A tryptophan on one of the target's helices marks the site where this 63-residue minibinder is modelled to sit. The target is an exonuclease domain-containing protein from Pseudomonadota, possibly just one domain of it.

Target sequence: MRLTRPSNRSTPPFIDVEASGLGRGSYPIEVGIILADGSRHCWLIRPAEHWTHWDPTAEAIHGISQARLGALGRLPAEVAALLNRHLAGQTVYSDAWGNDMPWLAKLFDEAGVPQRFRLESVRALLDDVQVAAWHPTKERLAKALCCVRHRASGDAMLLQQTWLEVGYVHSHAA

Starting binder: MKKKITQKEYEDLLKEYEKNFMELIKNSSLDEDEYYWAWNKFALIMQDLLYDDFDEDDFFFRR

Modelled complex:
Amino acid sequence: MRLTRPSNRSTPPFIDVEASGLGRGSYPIEVGIILADGSRHCWLIRPAEHWTHWDPTAEAIHGISQARLGALGRLPAEVAALLNRHLAGQTVYSDAWGNDMPWLAKLFDEAGVPQRFRLESVRALLDDVQVAAWHPTKERLAKALCCVRHRASGDAMLLQQTWLEVGYVHSHAA
Amino acid sequence: MKKKITQKEYEDLLKEYEKNFMELIKNSSLDEDEYYWAWNKFALIMQDLLYDDFDEDDFFFRR
């Protein structure tokens, strides 16, 4: 049985990062990835002892308490190693590159190892028509997928589904 | 004091700085790991330097 349409382009991997808030000293608290094959991974990050920023407004949105991070989070070094294991030598994409770039950098700095993959904006994958369609498509799919978006990996899946949708609609224009 | 930039303006500025930083180090004798490490340090510095330029209303958790 054929479950997917044949394609000449590989599906990009996507990443989504949740943080202690916006602001000076903010840090990542959860990272989710979806790989080219559709497999997903999600890890809570136990804050380093000197990571002290916390925005209660952000907590109201992402729903992750500091107590839960301390009890269930993996060490920064462990999460960095897992990201490198899955993504080494690849480019992973984000639709919030300006936030995710420094949050990942903070994770890898704490871990003491280099980030062995490139992080890029999803805008690098899109033509002007697809850029214009991105946000409306993502919002429509977010509504349809709300029950699977409990974790950062669900948000990463949303990004990949959005890329597939905008690419399918416009893949035959050229 | 109250300079505001949009998320797009912030990301455009970061991309310009990334391009200039990578151009500056392209002729160094860094290996691949050292290259990624240099990029990591660049990203940390940029967050520290550019945070106060954010329009916090535009950056409120857009996930």
């Amino acid at each position: 049985m054929r479950l997917t349409r044949p394609s000449n382009r590989s599906t990009p991997p996507f990443i989504d990062v949740e943080a202690s808030g916006l602001g000076r000293g903010s840090y990542p608290i959860e990272v989710g990835i979806i790989l080219a094959d559709g497999s997903r991974h999600c890890w809570l990050i136990r804050p380093a002892e000197h990571w002290t920023h916390w925005d209660p407004t952000a907590e109201a949105i992402h729903g992750i308490s500091q107590a839960r991070l301390g009890a269930l989070g993996r060490l920064p070094a462990e999460v960095a190693a897992l990201l490198n294991r899955h993504l080494a030598g690849q480019t992973v994409y984000s639709d919030a590159w300006g936030n995710d770039m420094p949050w990942l950098a903070k994770l890898f700095d704490e871990a003491g190892v280099p980030q062995r993959f490139r992080l890029e904006s999803v805008r690098a994958l899109l033509d002007d028509v697809q850029v214009a369609a991105w946000h409306p498509t993502k919002e429509r799919l977010a509504k349809a997928l709300c029950c699977v978006r409990h974790r950062a990996s669900g948000d990463a899946m949303l990004l990949q589904q959005t890329w597939l949708e905008v690419g399918y609609v416009h893949s035959h224009a050229a | 004091m109250k300079k505001k930039i949009t998320q797009k303006e912030y990301e455009d500025l970061l991309k310009e700085y990334e391009k200039n930083f990578m151009e500056l180090i392209k002729n160094s004798s860094l290996d691949e790991d050292e290259y990624y490490w240099a990029w990591n340090k660049f990203a940390l510095i940029m967050q520290d330097l550019l945070y106060d330029d954010f329009d916090e209303d535009d950056f409120f958790f857009r996930r």

The structures are computed, and each outcome is a model's prediction for the interface, not a measurement.

The binder's first helix lies against that tryptophan, the target's Trp97, and neighbouring Gly98. Its second helix runs along target residues Met101 to Arg116, and the following loop and third helix reach the target's Leu22. Each round changes the parent sequence, meaning the best binder so far.

What does Y51W/R63Y do to the starting binder?

Result: The modelled interaction gets stronger, and this becomes the parent sequence. Loop residue Tyr51 lies against the target's Leu22, Gly23 and Arg24, whereas the broader tryptophan keeps Gly23 and reaches Asn99, Pro102 and Trp103. At the binder's tip, tyrosine rests on target His135, replacing an arginine with only glancing contacts. Either ring could be responsible.

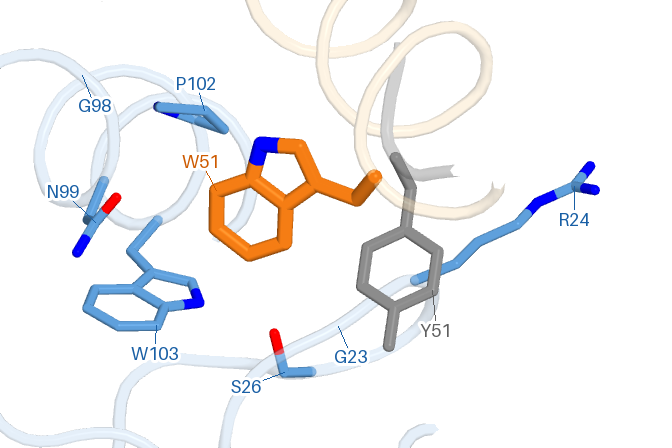
Y51W near target Gly23, Asn99, Pro102 and Trp103, with the old side chain gray, the new one orange and target residues blue. Here and below, any dashes link polar atoms that lie close in one sampled model; the discussion ignores those that don't recur across predictions.

How does N40A/Q47M/F59A fare?

Result: It comes out behind in the prediction and is dropped. In the second helix, Ala40 gives up a hydrogen bond to the target's Gln115, and Met47 keeps target Pro102 but loses hydrogen bonds to Ser26. Ala59 loses a faint touch on target Asn99. The binder also shifts, so no single cause stands out.

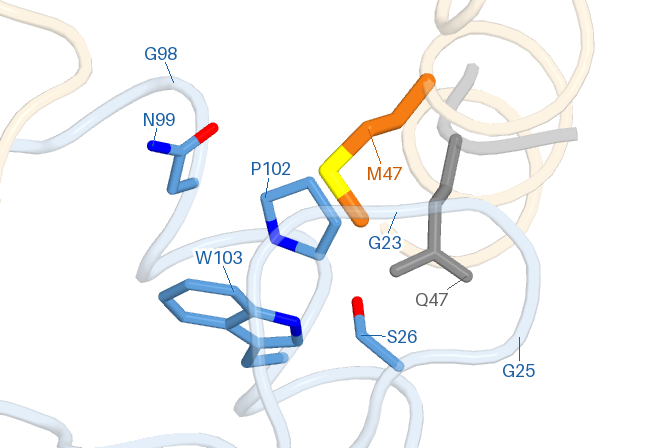
Q47M beside target Ser26, Pro102 and Trp103.

What about F61E, in the third helix?

Result: Computed binding goes up, and the change is kept. The phenylalanine has no lasting target contact, and glutamate only grazes the target's His135 and Glu139. Elsewhere, binder Gln7 gains a hydrogen bond to target Asn99, but the local contacts do not explain the gain.

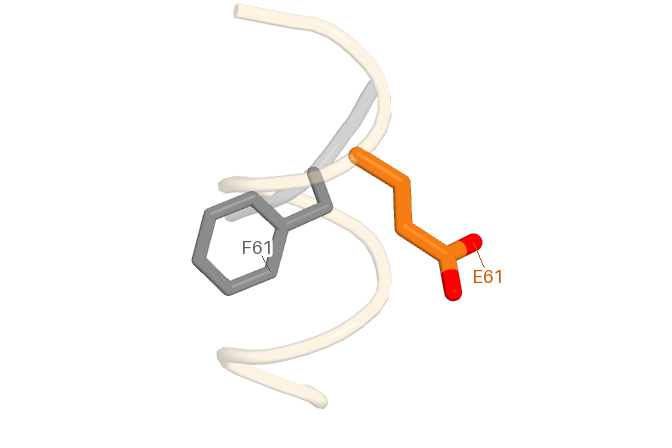
F61E, with the old binder laid onto the new pose and no target residue close enough to draw.

What happens with Q7Y, in the first helix?

Result: It scores above the parent sequence in the prediction and replaces it. Glutamine hydrogen-bonds to the target's Asn99 alone. Tyrosine bonds to the backbone of Ala96, Gly98 and Asn99 and lies against them. A flat ring with a polar tip probably suits this accessible stretch of backbone.

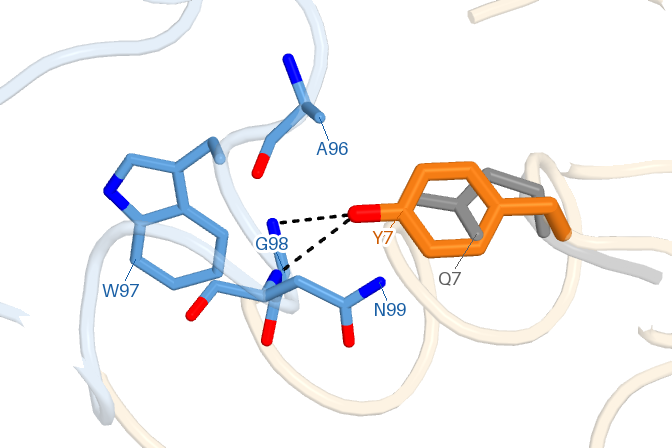
Q7Y beside target Ala96, Trp97, Gly98 and Asn99.

Does D48N make a difference?

Result: Computed binding holds level, so Asp48 stays. Both side chains merely brush the target's Arg24 from the second helix, which suggests that the negative charge contributes little.

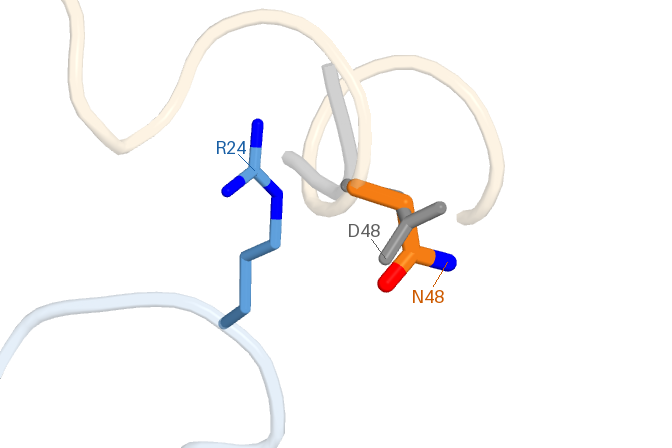
D48N near target Arg24.

How does the second helix take Y36A?

Result: The change is predicted to be harmless, though it is not adopted. Tyrosine covers the target's Pro114 and Gln115, and alanine retains only Pro114. Binder Phe42 and Ala43 meanwhile settle against target Met101, perhaps offsetting the lost ring.

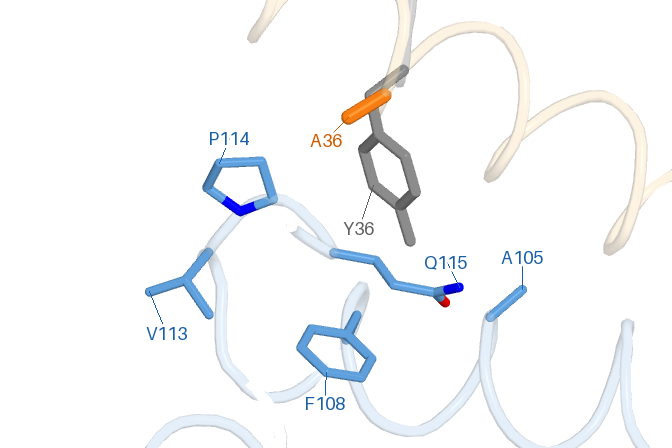
Y36A near target Pro114 and Gln115.

What comes of D33Q/Y63Q?

Result: The modelled interaction gets much weaker, and both changes are discarded. Position 33, in the second helix, swaps one faint contact for another. Tyr63 by now rests on the target's Asp95 and Ala96, while glutamine scarcely reaches Asp95, and binder Tyr7 stops packing against Ala96 too. Losing the terminal ring is a plausible cause, but the removed charge at 33 may also matter.

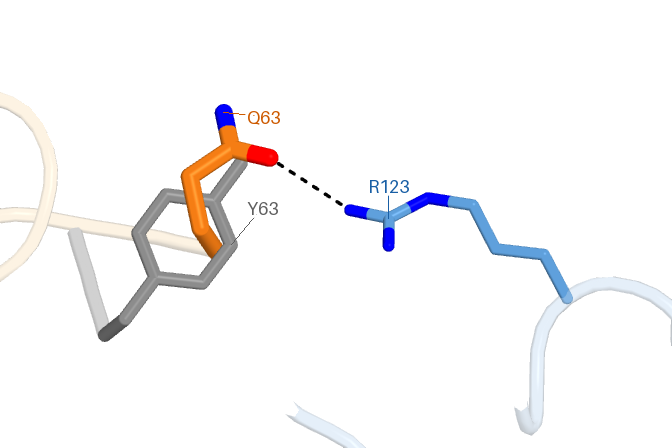
Y63Q near target Arg123, with the old binder laid onto the new pose.

And E56S, in the third helix?

Result: The prediction hardly moves, and Glu56 remains. Glutamate leans on the target's Leu22, which the shorter serine only skims. That contact appears dispensable.

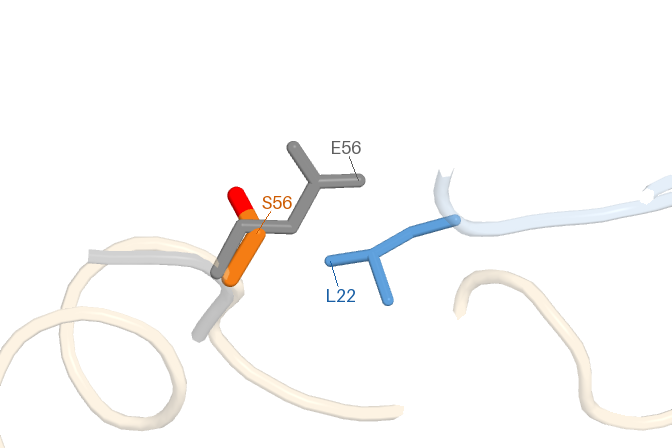
E56S beside target Leu22.

Where does Y36H/F59A land?

Result: It falls far behind in the prediction and is set aside. His36 leaves the target's Pro114 for Gln115 and Arg116, hydrogen-bonding to the Gln115 backbone. Phe59 now sits against target Leu22, Ala96 and Asn99, and alanine surrenders nearly all of that. Since position 36 tolerates alanine, suspicion falls on the missing phenylalanine, although a cost from histidine cannot be excluded.

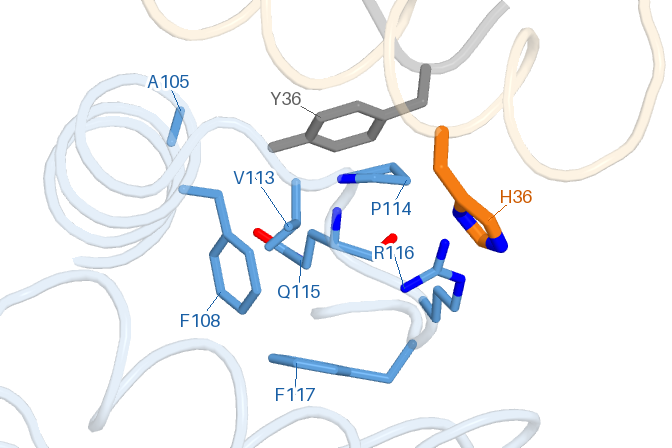
Y36H near target Pro114, Gln115 and Arg116.

What is the effect of K15Y, in the first helix?

Result: Computed binding is about the same, so Lys15 stays. Both residues lie against the target's Trp97, but only lysine forms a salt bridge with Glu120. The ring may make up for the lost charge pair, or that pair may be worth little.

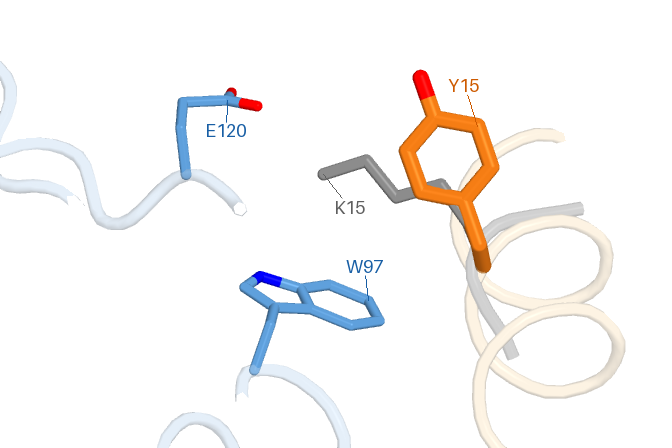
K15Y beside target Trp97 and Glu120.

How does Y36A/W39Y/F60W compare?

Result: It comes out ahead in the prediction, and all three changes enter the parent sequence. Ala36 keeps the target's Pro114, and Tyr39 takes over the tryptophan's contact with Met101. In the third helix, Trp60 retains target Leu22 and Ile61 and adds Ala58. Fuller coverage of this hydrophobic patch is a reasonable explanation, but only Y36A has been tried alone, with a neutral outcome.

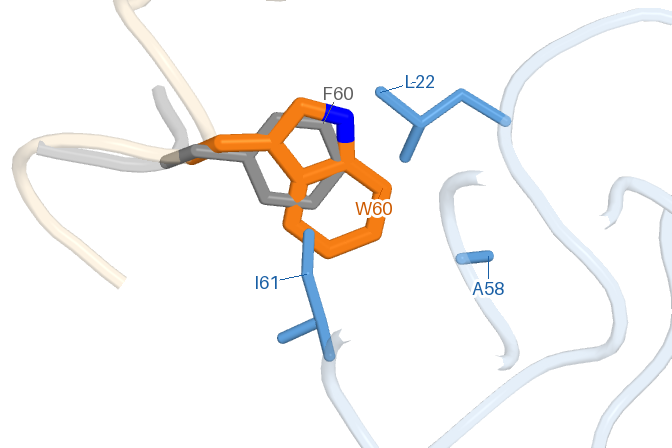
F60W against target Leu22, Ala58 and Ile61.

Does K8L matter in the first helix?

Result: The modelled interaction is essentially unchanged, and Lys8 is retained. Lysine sits near the like-charged Arg123 of the target, while leucine makes no stable contact. Binder Glu11 gains a salt bridge to Arg123, yet relieving the apparent repulsion brings no clear benefit.

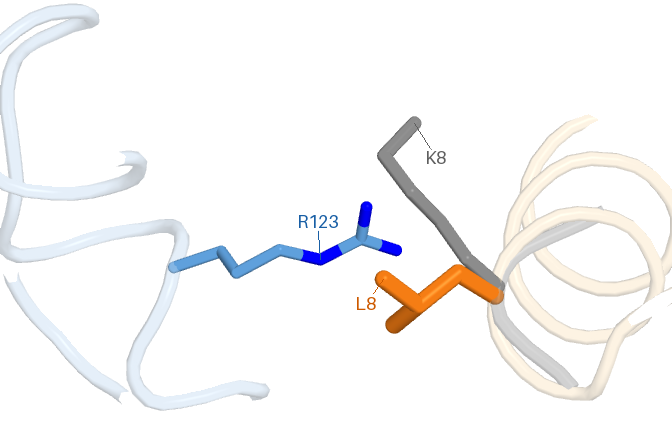
K8L near target Arg123.

What does L44V do in the second helix?

Result: It is predicted to be harmful and is rejected. Leucine spans the target's Ala105, Lys106 and Asp109, but valine reaches only Ala105. Binder Asn40 also loses its hydrogen bond to the Ala105 backbone. Valine is probably too short here, and it is generally less suited to helices.

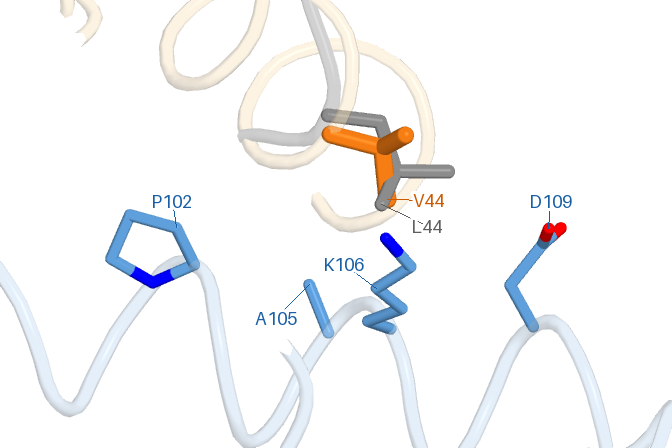
L44V facing target Ala105, Lys106 and Asp109.

What about the pair L44V/D48N?

Result: Computed binding goes down, so the parent sequence stands. Valine again loses the target's Lys106 and Asp109, while Asn48, like aspartate, only grazes Arg24. The earlier single changes point to valine as the cause.

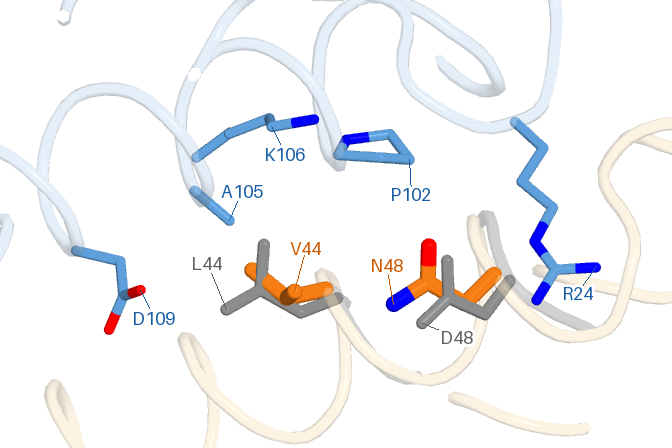
L44V/D48N near target Arg24, Ala105, Lys106 and Asp109.

What follows from the charge reversal E61R?

Result: The prediction shows no real difference, and Glu61 stays. Glutamate just skims the target's His135, and arginine finds no steady partner. The earlier gain at this position therefore seems not to depend on negative charge, and may instead reflect removing the phenylalanine.

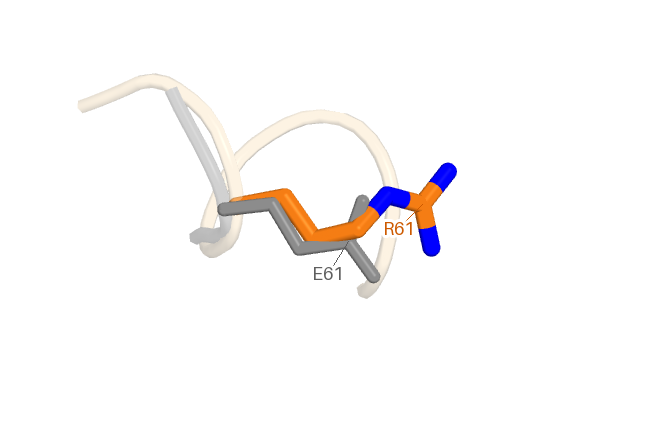
E61R, with no target residue close enough to draw.

How does K8L/Q47M turn out?

Result: It draws level with the parent sequence in the prediction and is not kept. Leu8 has little contact with the target's Arg123. Met47 trades the hydrogen bond to target Ser26 for packing against Lys106, while keeping Pro102. As K8L alone is neutral, methionine looks tolerated, hinting that the earlier loss with N40A/Q47M/F59A owes more to the alanines.

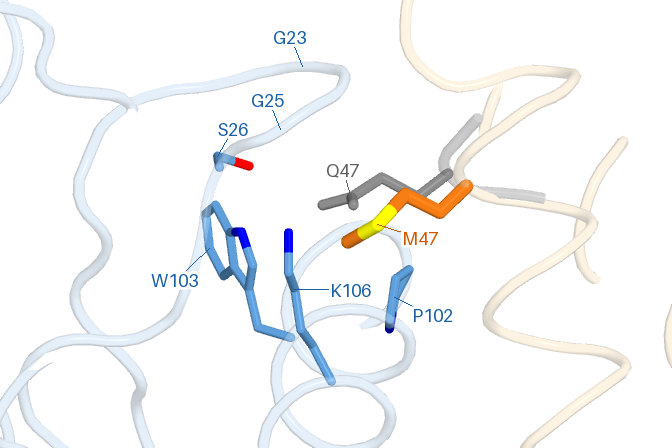
Q47M beside target Ser26, Pro102 and Lys106.

What does L44R bring?

Result: Computed binding stays about even, and Leu44 remains. Arginine loses leucine's contact with the target's Lys106 but still lies along Ala105 and Asp109. It forms a salt bridge with Asp109 as binder Lys41 loses its own. Set beside valine, this suggests that reach matters more here than a purely hydrophobic side chain.

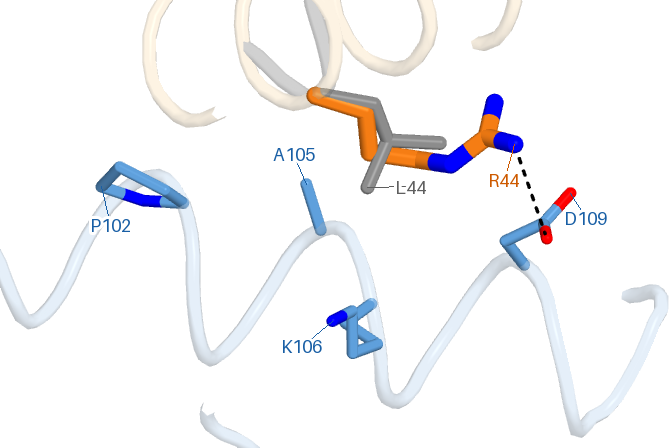
L44R facing target Ala105, Lys106 and Asp109.

The best design overall carries Q7Y/Y36A/W39Y/Y51W/F60W/F61E/R63Y. It comes out far ahead of the starting binder in the prediction, with a confidently modelled interface.

Final binder: MKKKITYKEYEDLLKEYEKNFMELIKNSSLDEDEYAWAYNKFALIMQDLLWDDFDEDDFWERY

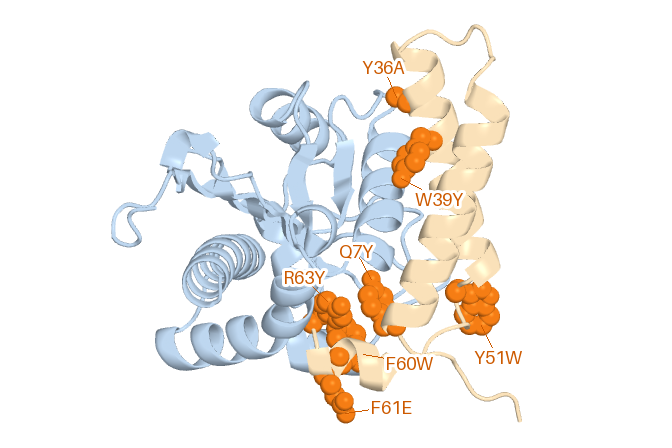
The final complex, with the target pale blue, the binder pale orange and the side chains that differ from the start as orange spheres.

So what does this target want from a binder?

The predictions favor aromatic side chains around the target's Asp95 to Asn99 stretch and its Leu22 patch. The clearest case is tyrosine at binder position 7, where it can hydrogen-bond to target backbone. Trp51, Phe59, Trp60 and Tyr63 also feature in the best design, though their support comes only from combined changes. Position 44 is best filled by a side chain long enough to reach target Asp109, such as leucine or arginine.

Other modelled contacts are never varied, so their importance is untested. Binder Tyr10, Glu11 and Leu14 meet the target around Trp97 and Gly98, binder Trp37 covers target Gly112 to Pro114, and binder Lys41 pairs with target Asp109.

The substitutions tried at binder positions 8, 15, 47, 48 and 56 appear tolerated, as does alanine at 36, and either charge serves at 61. The predictions argue against valine at 44 and phenylalanine at 61 and, less directly, against removing the rings at 59 and 63.